The starting design is a 77-residue minibinder that lays two helices against the bacterial small ribosomal subunit protein bS16.

Target sequence: MAVRLRLTRTGKKKQPQYRIVAADARTPRDGRFLEILGWYQPRQEPSSFSIDLAKAESWIAKGATPSERVAKLLELARAQAAE

Starting binder sequence: SDEEREELRDEAFILVGMAFMIMRAEVRQLARRVGGGDAERFKRKAIKRLREAERELRDALREIDERLERRLEAAEQ

Folding the sequences together gives this model.
């Protein structure tokens, strides 16, 4: 089973909000997921996100691959945690 | 597919949000590294200006998105 860390779209049309999830790579973007890791709200002012680094790193250690977008959020979260 | 089209339209909002979050984080890190009252004032001004720029760009993207949606709806008539 290939696991991806990815954004899944929630919220209304024209008001997109996202969850950060660990999911089987074969499932649809907005289908079932294995675990919720956080959220990202690109249209909130200011834009904001929250991610559980412990859970995300645990999945990555088991071979999960973050999407390009989640990888950027992880970099930001790691930099904030290193402070 | 309709899902792919929605994701492409959202891409700009996602990129803008992440870019400005990164820029604000870098400004805060720089101010912390420099330290002092001047650094704190610079940080506050820069973050304020970054938030204003993000809002303005997001409003422009929203207007473009709404114009596109109206054109697509009209074409379906």
């Amino acid at each position: 089973m290939a696991v991806r860390l990815r954004l899944t779209r929630t919220g209304k049309k024209k008001q997109p909000q996202y969850r950060i999830v660990a999911a089987d790579a074969r499932t649809p973007r907005d289908g079932r997921f294995l675990e919720i890791l956080g959220w990202y709200q690109p249209r909130q002012e200011p834009s904001s996100f929250s991610i559980d680094l412990a859970k995300a790193e645990s999945w990555i250690a088991k071979g999960a691959t973050p999407s390009e977008r989640v990888a950027k959020l992880l970099e930001l979260a790691r930099a904030q945690a290193a402070e | 597919s309709d899902e792919e089209r929605e994701e492409l339209r959202d891409e700009a909002f996602i990129l803008v949000g992440m870019a400005f979050m990164i820029m604000r984080a870098e400004v805060r890190q720089l101010a912390r590294r420099v330290g002092g009252g001047d650094a704190e004032r610079f940080k506050r001004k820069a973050i304020k200006r970054l938030r204003e720029a993000e809002r303005e760009l997001r409003d422009a993207l929203r207007e473009i998105d709404e114009r596109l949606e109206r054109r697509l709806e009209a074409a379906e008539q």

On the binder's first helix, Ile14, Met18 and Met21 gather around the target's Tyr40, while acidic side chains pair with target Arg9, Arg29 and Arg69. The second helix runs beside the target loop from Arg43 to Ser47. All structures here are computed rather than measured, as is every verdict on whether a mutation helps, hurts or leaves binding alone.

What do I14E and M18V do together in the first helix? They give a poorer predicted binder than the start. Ile14 rested against target Tyr18, Tyr40 and Arg69, and Met18 against Tyr40, Arg69, Lys72 and Leu73. The variant cannot be placed reliably on the target. Lost nonpolar contact is a plausible cause, though neither mutation can be blamed alone.

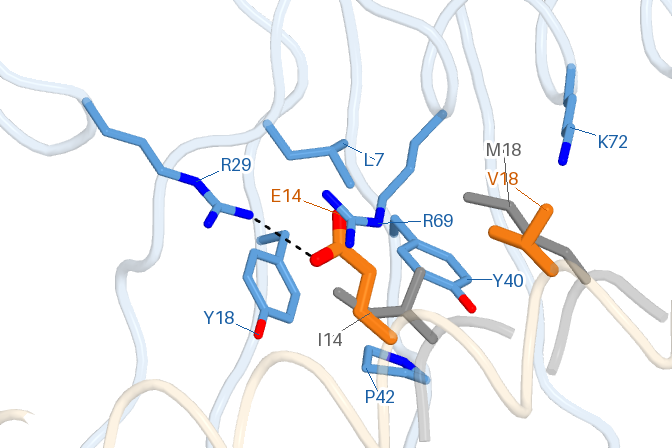
I14E and M18V, with old side chains in gray, new ones in orange, and target residues including Tyr18, Tyr40 and Arg69 in blue. Only one of the repeated predictions is pictured each time, with dashes for its possible hydrogen bonds; only those that persist from model to model count as bonds in the text.

How does the design fare with M21F and R32A, farther along that helix? It is expected to be a weaker binder. Met21 lay among target Tyr40, Ser47, Ser48, Phe49 and Leu76, and Arg32 paired with target Glu83. No dependable pose emerges, so a poorly fitting ring and a missing salt bridge are both possible explanations.

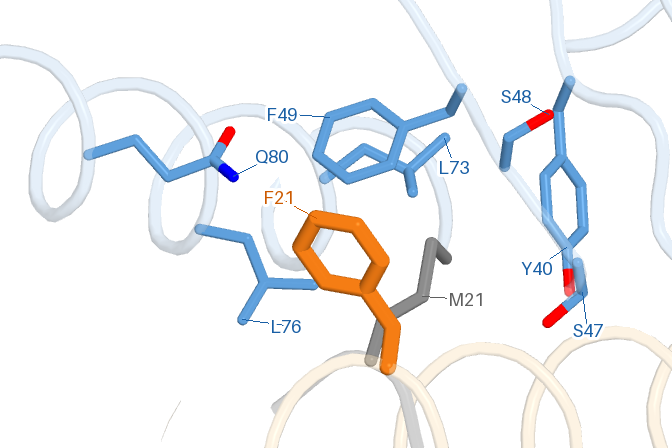
M21F beside target Tyr40, Phe49 and Leu76.

What if I14Q is combined with R55E in the second helix? Predicted binding is about the same, and the start remains the running best. The mutations make a nonpolar contact residue polar and reverse the charge that paired with target Glu45. The variant's placement is uncertain, so contacts cannot explain this tolerance.

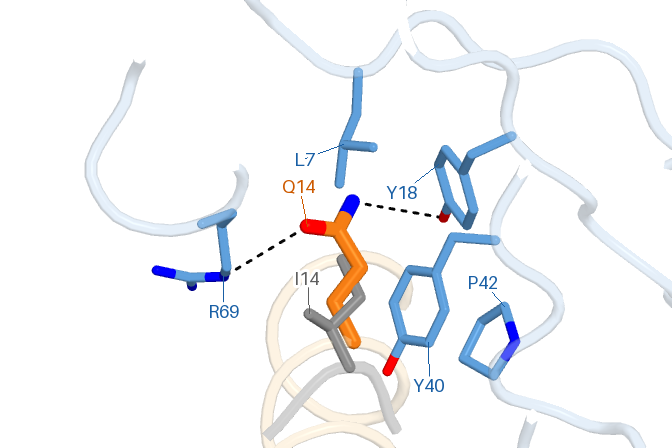
I14Q near target Tyr18, Tyr40 and Arg69.

What comes of R9F in the first helix? The variant is expected to be a much stronger binder and becomes the running best. The binder's Arg9 had no steady partner, and Phe9 only grazes target Arg43. Salt bridges appear elsewhere, from binder Asp2, Arg58 and Glu69 to target Lys13, Glu45 and Lys14, respectively. Removing a positive charge may let the binder settle better against this basic surface.

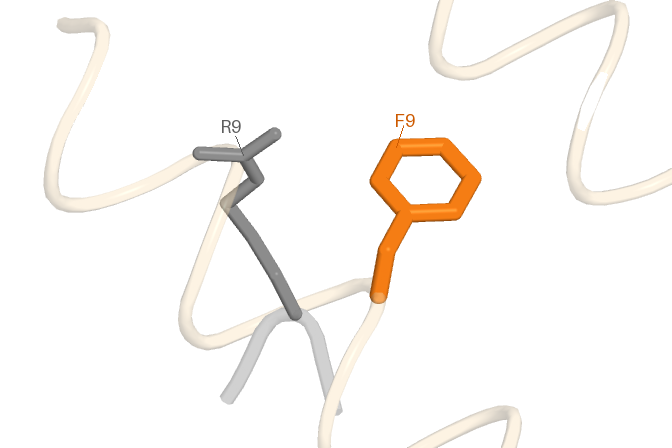
R9F, with no target residue close enough to be drawn.

With Phe9 in place, how do M21W and R32E perform? They are predicted to be very harmful. No trustworthy pose remains. Tryptophan may be too bulky for the space Met21 filled between target Tyr40, Phe49 and Leu76, and Glu32 may repel target Glu83, which arginine attracted.

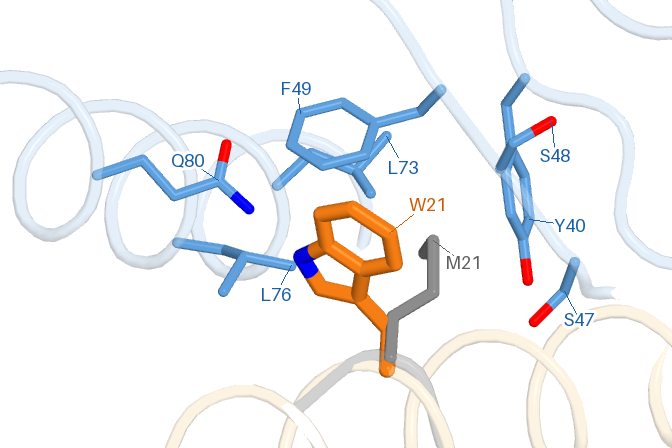
M21W, with the variant laid onto the earlier design's pose, near target Tyr40, Phe49 and Leu76.

What does M18Y do as a single mutation? It makes a far poorer predicted binder. Met18 fitted between target Tyr40 and the helix bearing Arg69, Lys72 and Leu73, whereas the tyrosine variant has no well-defined position. A flexible, nonpolar chain probably suits that gap better than a rigid ring with a polar tip.

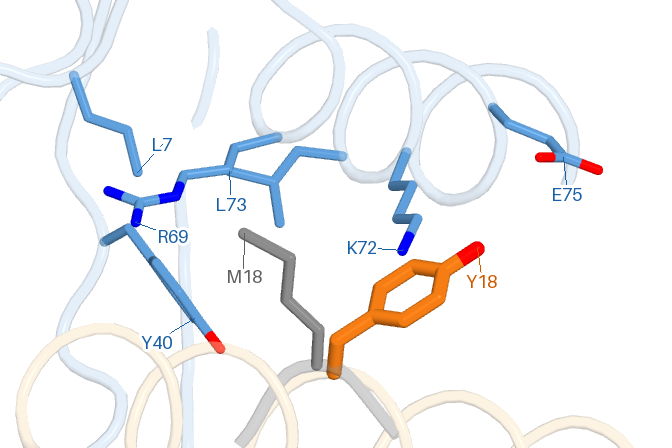
M18Y among target Tyr40, Arg69, Lys72 and Leu73.

How about M21L and R58K, one in each helix? The pair is predicted to be helpful, and both are carried forward. Leu21 keeps methionine's contacts with target Tyr40, Ser47, Phe49 and Leu76. Arg58 lay against target Arg43 and formed a salt bridge with Glu45; Lys58 instead rests on Glu45, keeps the hydrogen bond to the Gln44 backbone and adds one to that of Pro42. Binder Arg62 now pairs with Glu45. Either compact leucine packing or the rearranged loop contacts could account for the gain.

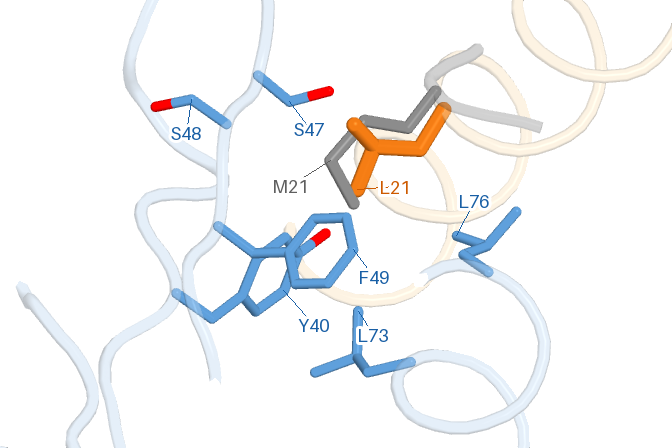
M21L beside target Tyr40, Ser47, Phe49 and Leu76.

What follows from M18D with L21W? A much weaker binder is expected. Both original residues covered target Tyr40 and nearby leucines, and the variant finds no reliable placement. Burying a charge is generally costly, and tryptophan may again crowd its site, but this trial cannot separate the two.

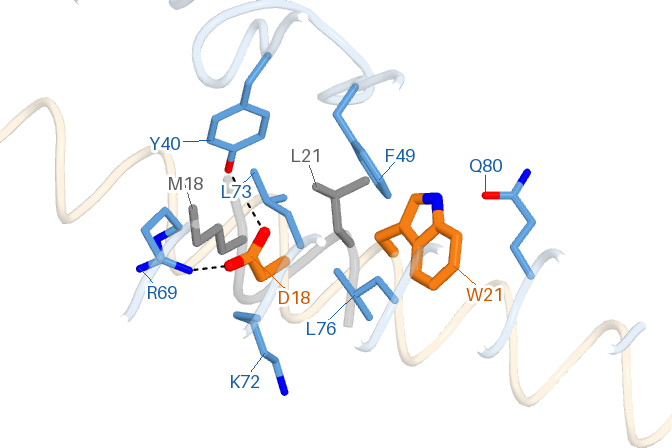
L21W and M18D near target Tyr40, Phe49, Leu73 and Leu76.

What happens when neighbouring positions take G17P and M18L? The result is a poorer predicted binder. Gly17 made a backbone hydrogen bond to target Ser47, while Pro17 meets Pro42 instead. Leu18 still reaches target Lys72 and Leu73 but no longer packs against Tyr40 or Arg69, and binder Leu21 loses target Ser47 and Leu76. Proline may distort the helix, and leucine may lack methionine's reach.

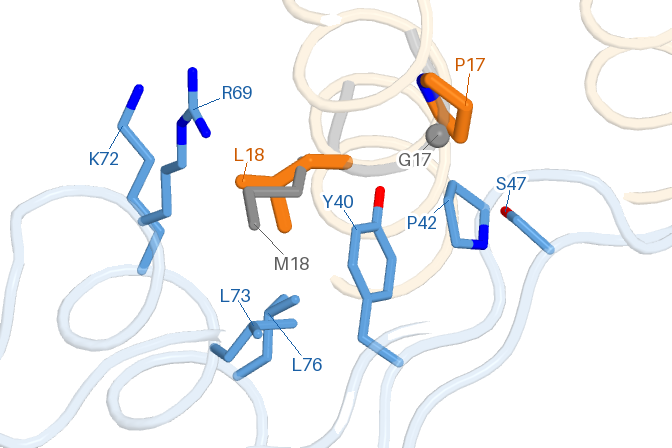
M18L and G17P with target Tyr40, Pro42, Ser47 and Leu73.

How does F13Q in the first helix turn out? It is predicted to be very harmful. Phe13 lay against target Arg43, but Gln13 merely brushes Tyr40 and Pro42, and binder Asp10 loses its salt bridge to Arg43. The ring probably offers that arginine a broad nonpolar surface that glutamine cannot supply.

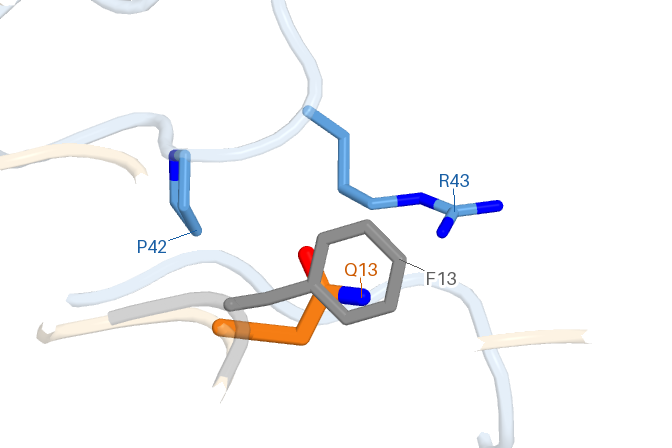
F13Q beside target Pro42 and Arg43.

What is the effect of D10A and F20E on the same helix? They yield a far poorer predicted binder. Asp10 formed salt bridges with the target's Arg9 and Arg43, which alanine only skims. Position 20 hardly meets target Ser47 before or after. The lost charge pairs are the likelier cause, although F20E may contribute.

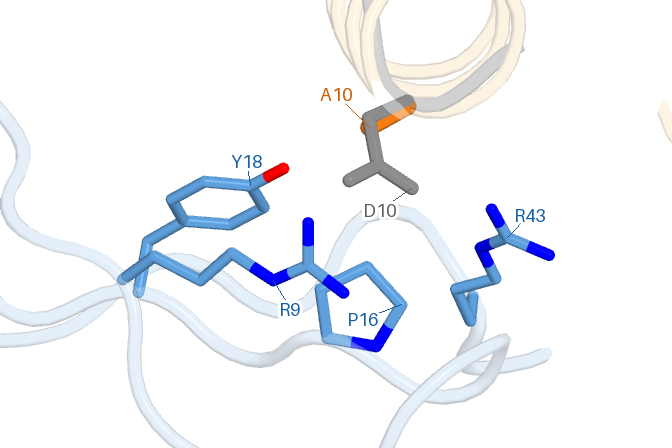
D10A near target Arg9, Pro16, Tyr18 and Arg43.

Where does L21A leave the design? It is expected to be a much weaker binder. Leucine nestled among target Tyr40, Ser47, Phe49 and Leu76, while alanine makes only glancing contact with Ser47 and Leu76. A methyl group seems too small to fill this largely nonpolar site.

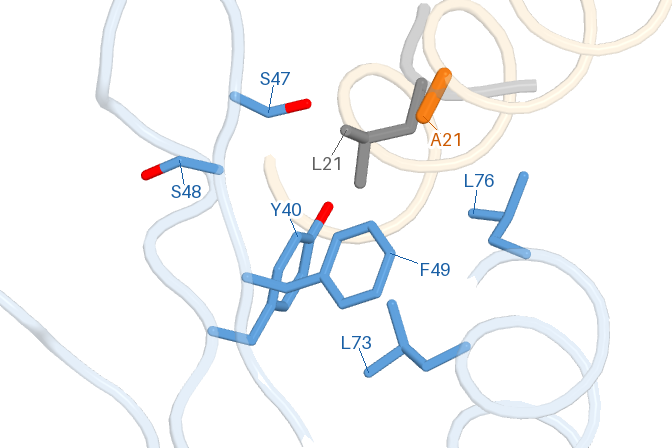
L21A among target Tyr40, Ser47, Phe49 and Leu76.

What do L15E in the first helix and R51N in the second bring? They make a better predicted binder, which becomes the running best. Leu15 had no lasting target contact, but Glu15 forms a salt bridge with target Arg69. Asn51 rests on target Pro46 as arginine did, and binder Arg24 gains a hydrogen bond to target Ser47. The new charge pair is an appealing explanation, though both mutations make the binder more negative and neither is tested alone.

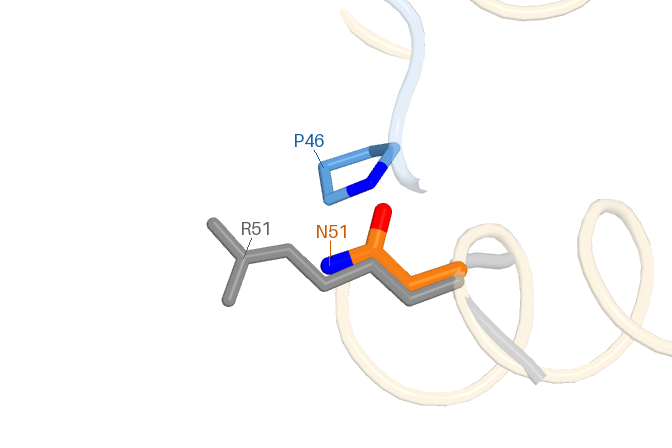
R51N beside target Pro46.

How do two tyrosines, R24Y and K58Y, affect this design? Together they are predicted to be very harmful. Tyr24 leans on target Pro46, giving up arginine's hydrogen bonds to Ser47. Tyr58 keeps the bond to the target's Pro42 backbone but trades lysine's Gln44 and Glu45 contacts for packing against Pro42 and Arg43. Ring packing appears to be a poor substitute for polar contacts along this loop.

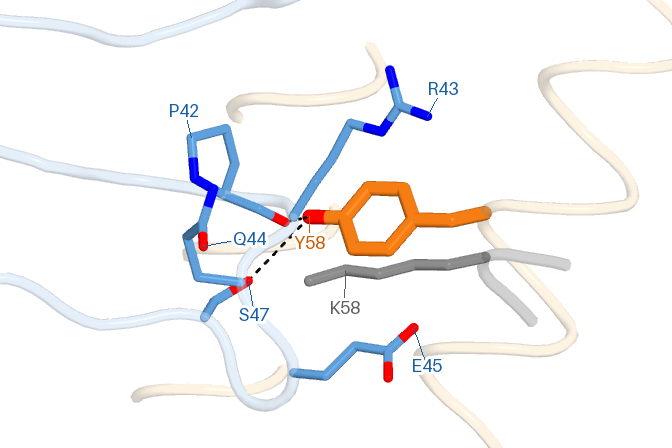
K58Y in the double mutant, with target Pro42, Arg43, Gln44 and Glu45.

And K58Y by itself? It too is a far poorer predicted binder than the running best, so the damage does not require R24Y. Tyrosine again lies against target Pro42 and Arg43 without bonding to Gln44, and binder Asp10 loses its pairing with Arg43. A flexible, positive side chain probably suits the loop's backbone oxygens and Glu45 better.

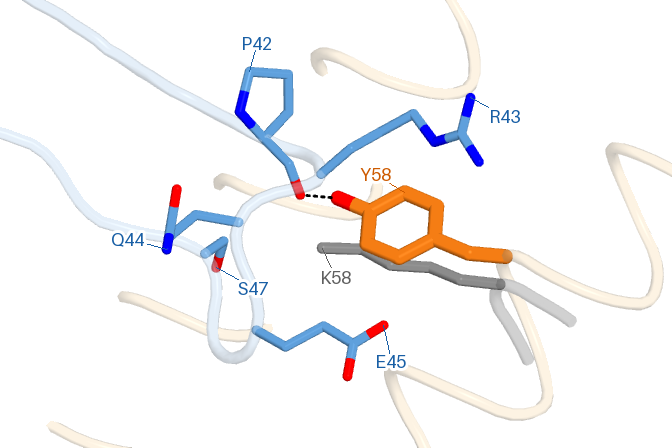
K58Y alone, with target Pro42, Arg43, Gln44 and Glu45.

What does F13Q do now that Glu15 and Asn51 are present? A weaker binder is again expected, though the drop is smaller than before. Phenylalanine's packing against target Arg43 gives way to faint contacts with Pro16, Tyr40, Pro42 and Arg43, and binder Asp10 again parts from Arg43. This supports a preference for nonpolar bulk at position 13.

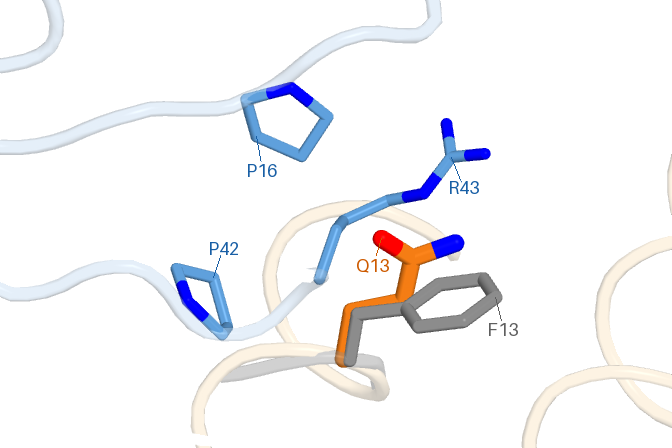
F13Q near target Pro16, Pro42 and Arg43.

What about leucines at adjacent positions, F13L and I14L? They are predicted to be harmless but bring no clear gain, so the running best stands. Leu13 keeps the contact with target Arg43 and adds Pro16 and Pro42. Leu14 keeps target Tyr18 and Arg69 and adds packing against Leu7 and Tyr40. Nonpolar replacements seem adequate here. The bridge from binder Asp10 to Arg43 disappears here too, so its loss alone probably does not explain the earlier setbacks.

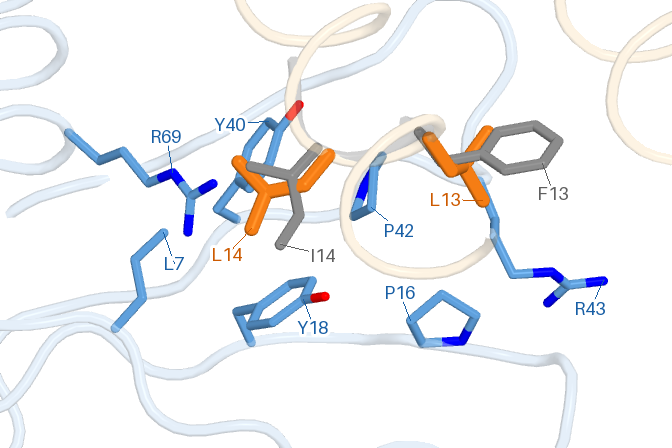
I14L and F13L among target Leu7, Pro16, Tyr18, Tyr40 and Arg43.

The best design overall carries R9F, L15E, M21L, R51N and R58K, and is a far better predicted binder than the start.

Final binder sequence: SDEEREELFDEAFIEVGMAFLIMRAEVRQLARRVGGGDAERFKRKAIKRLNEAERELKDALREIDERLERRLEAAEQ

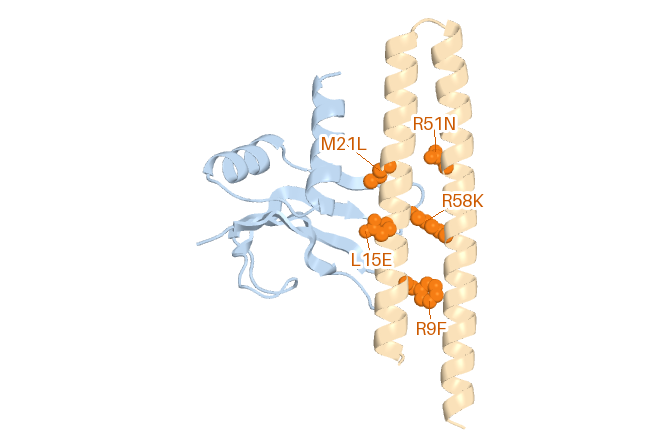
The whole final complex, with the target in pale blue, the binder in pale orange and side chains that differ from the start as orange spheres.

For this target, the predictions favor a nonpolar core at binder positions 14, 18 and 21, around target Tyr40. Methionine is preferred at 18, where tyrosine alone is costly. Position 21 suits a medium chain such as leucine or methionine: alanine appears too small, and aromatic rings, tried only alongside other mutations, fare poorly. Position 14 looks more forgiving. Position 13 favors phenylalanine or leucine over glutamine against target Arg43, and glycine looks safer than proline at 17.

Around that core, the predictions favor acidic residues at binder positions 10, 11 and 15, facing target Arg9, Arg43 and Arg69, and phenylalanine over arginine at binder position 9. Along the target loop from Pro42 to Ser47, they favor flexible hydrogen-bond donors, with lysine or arginine rather than tyrosine at binder position 58 and, less certainly, arginine at 24.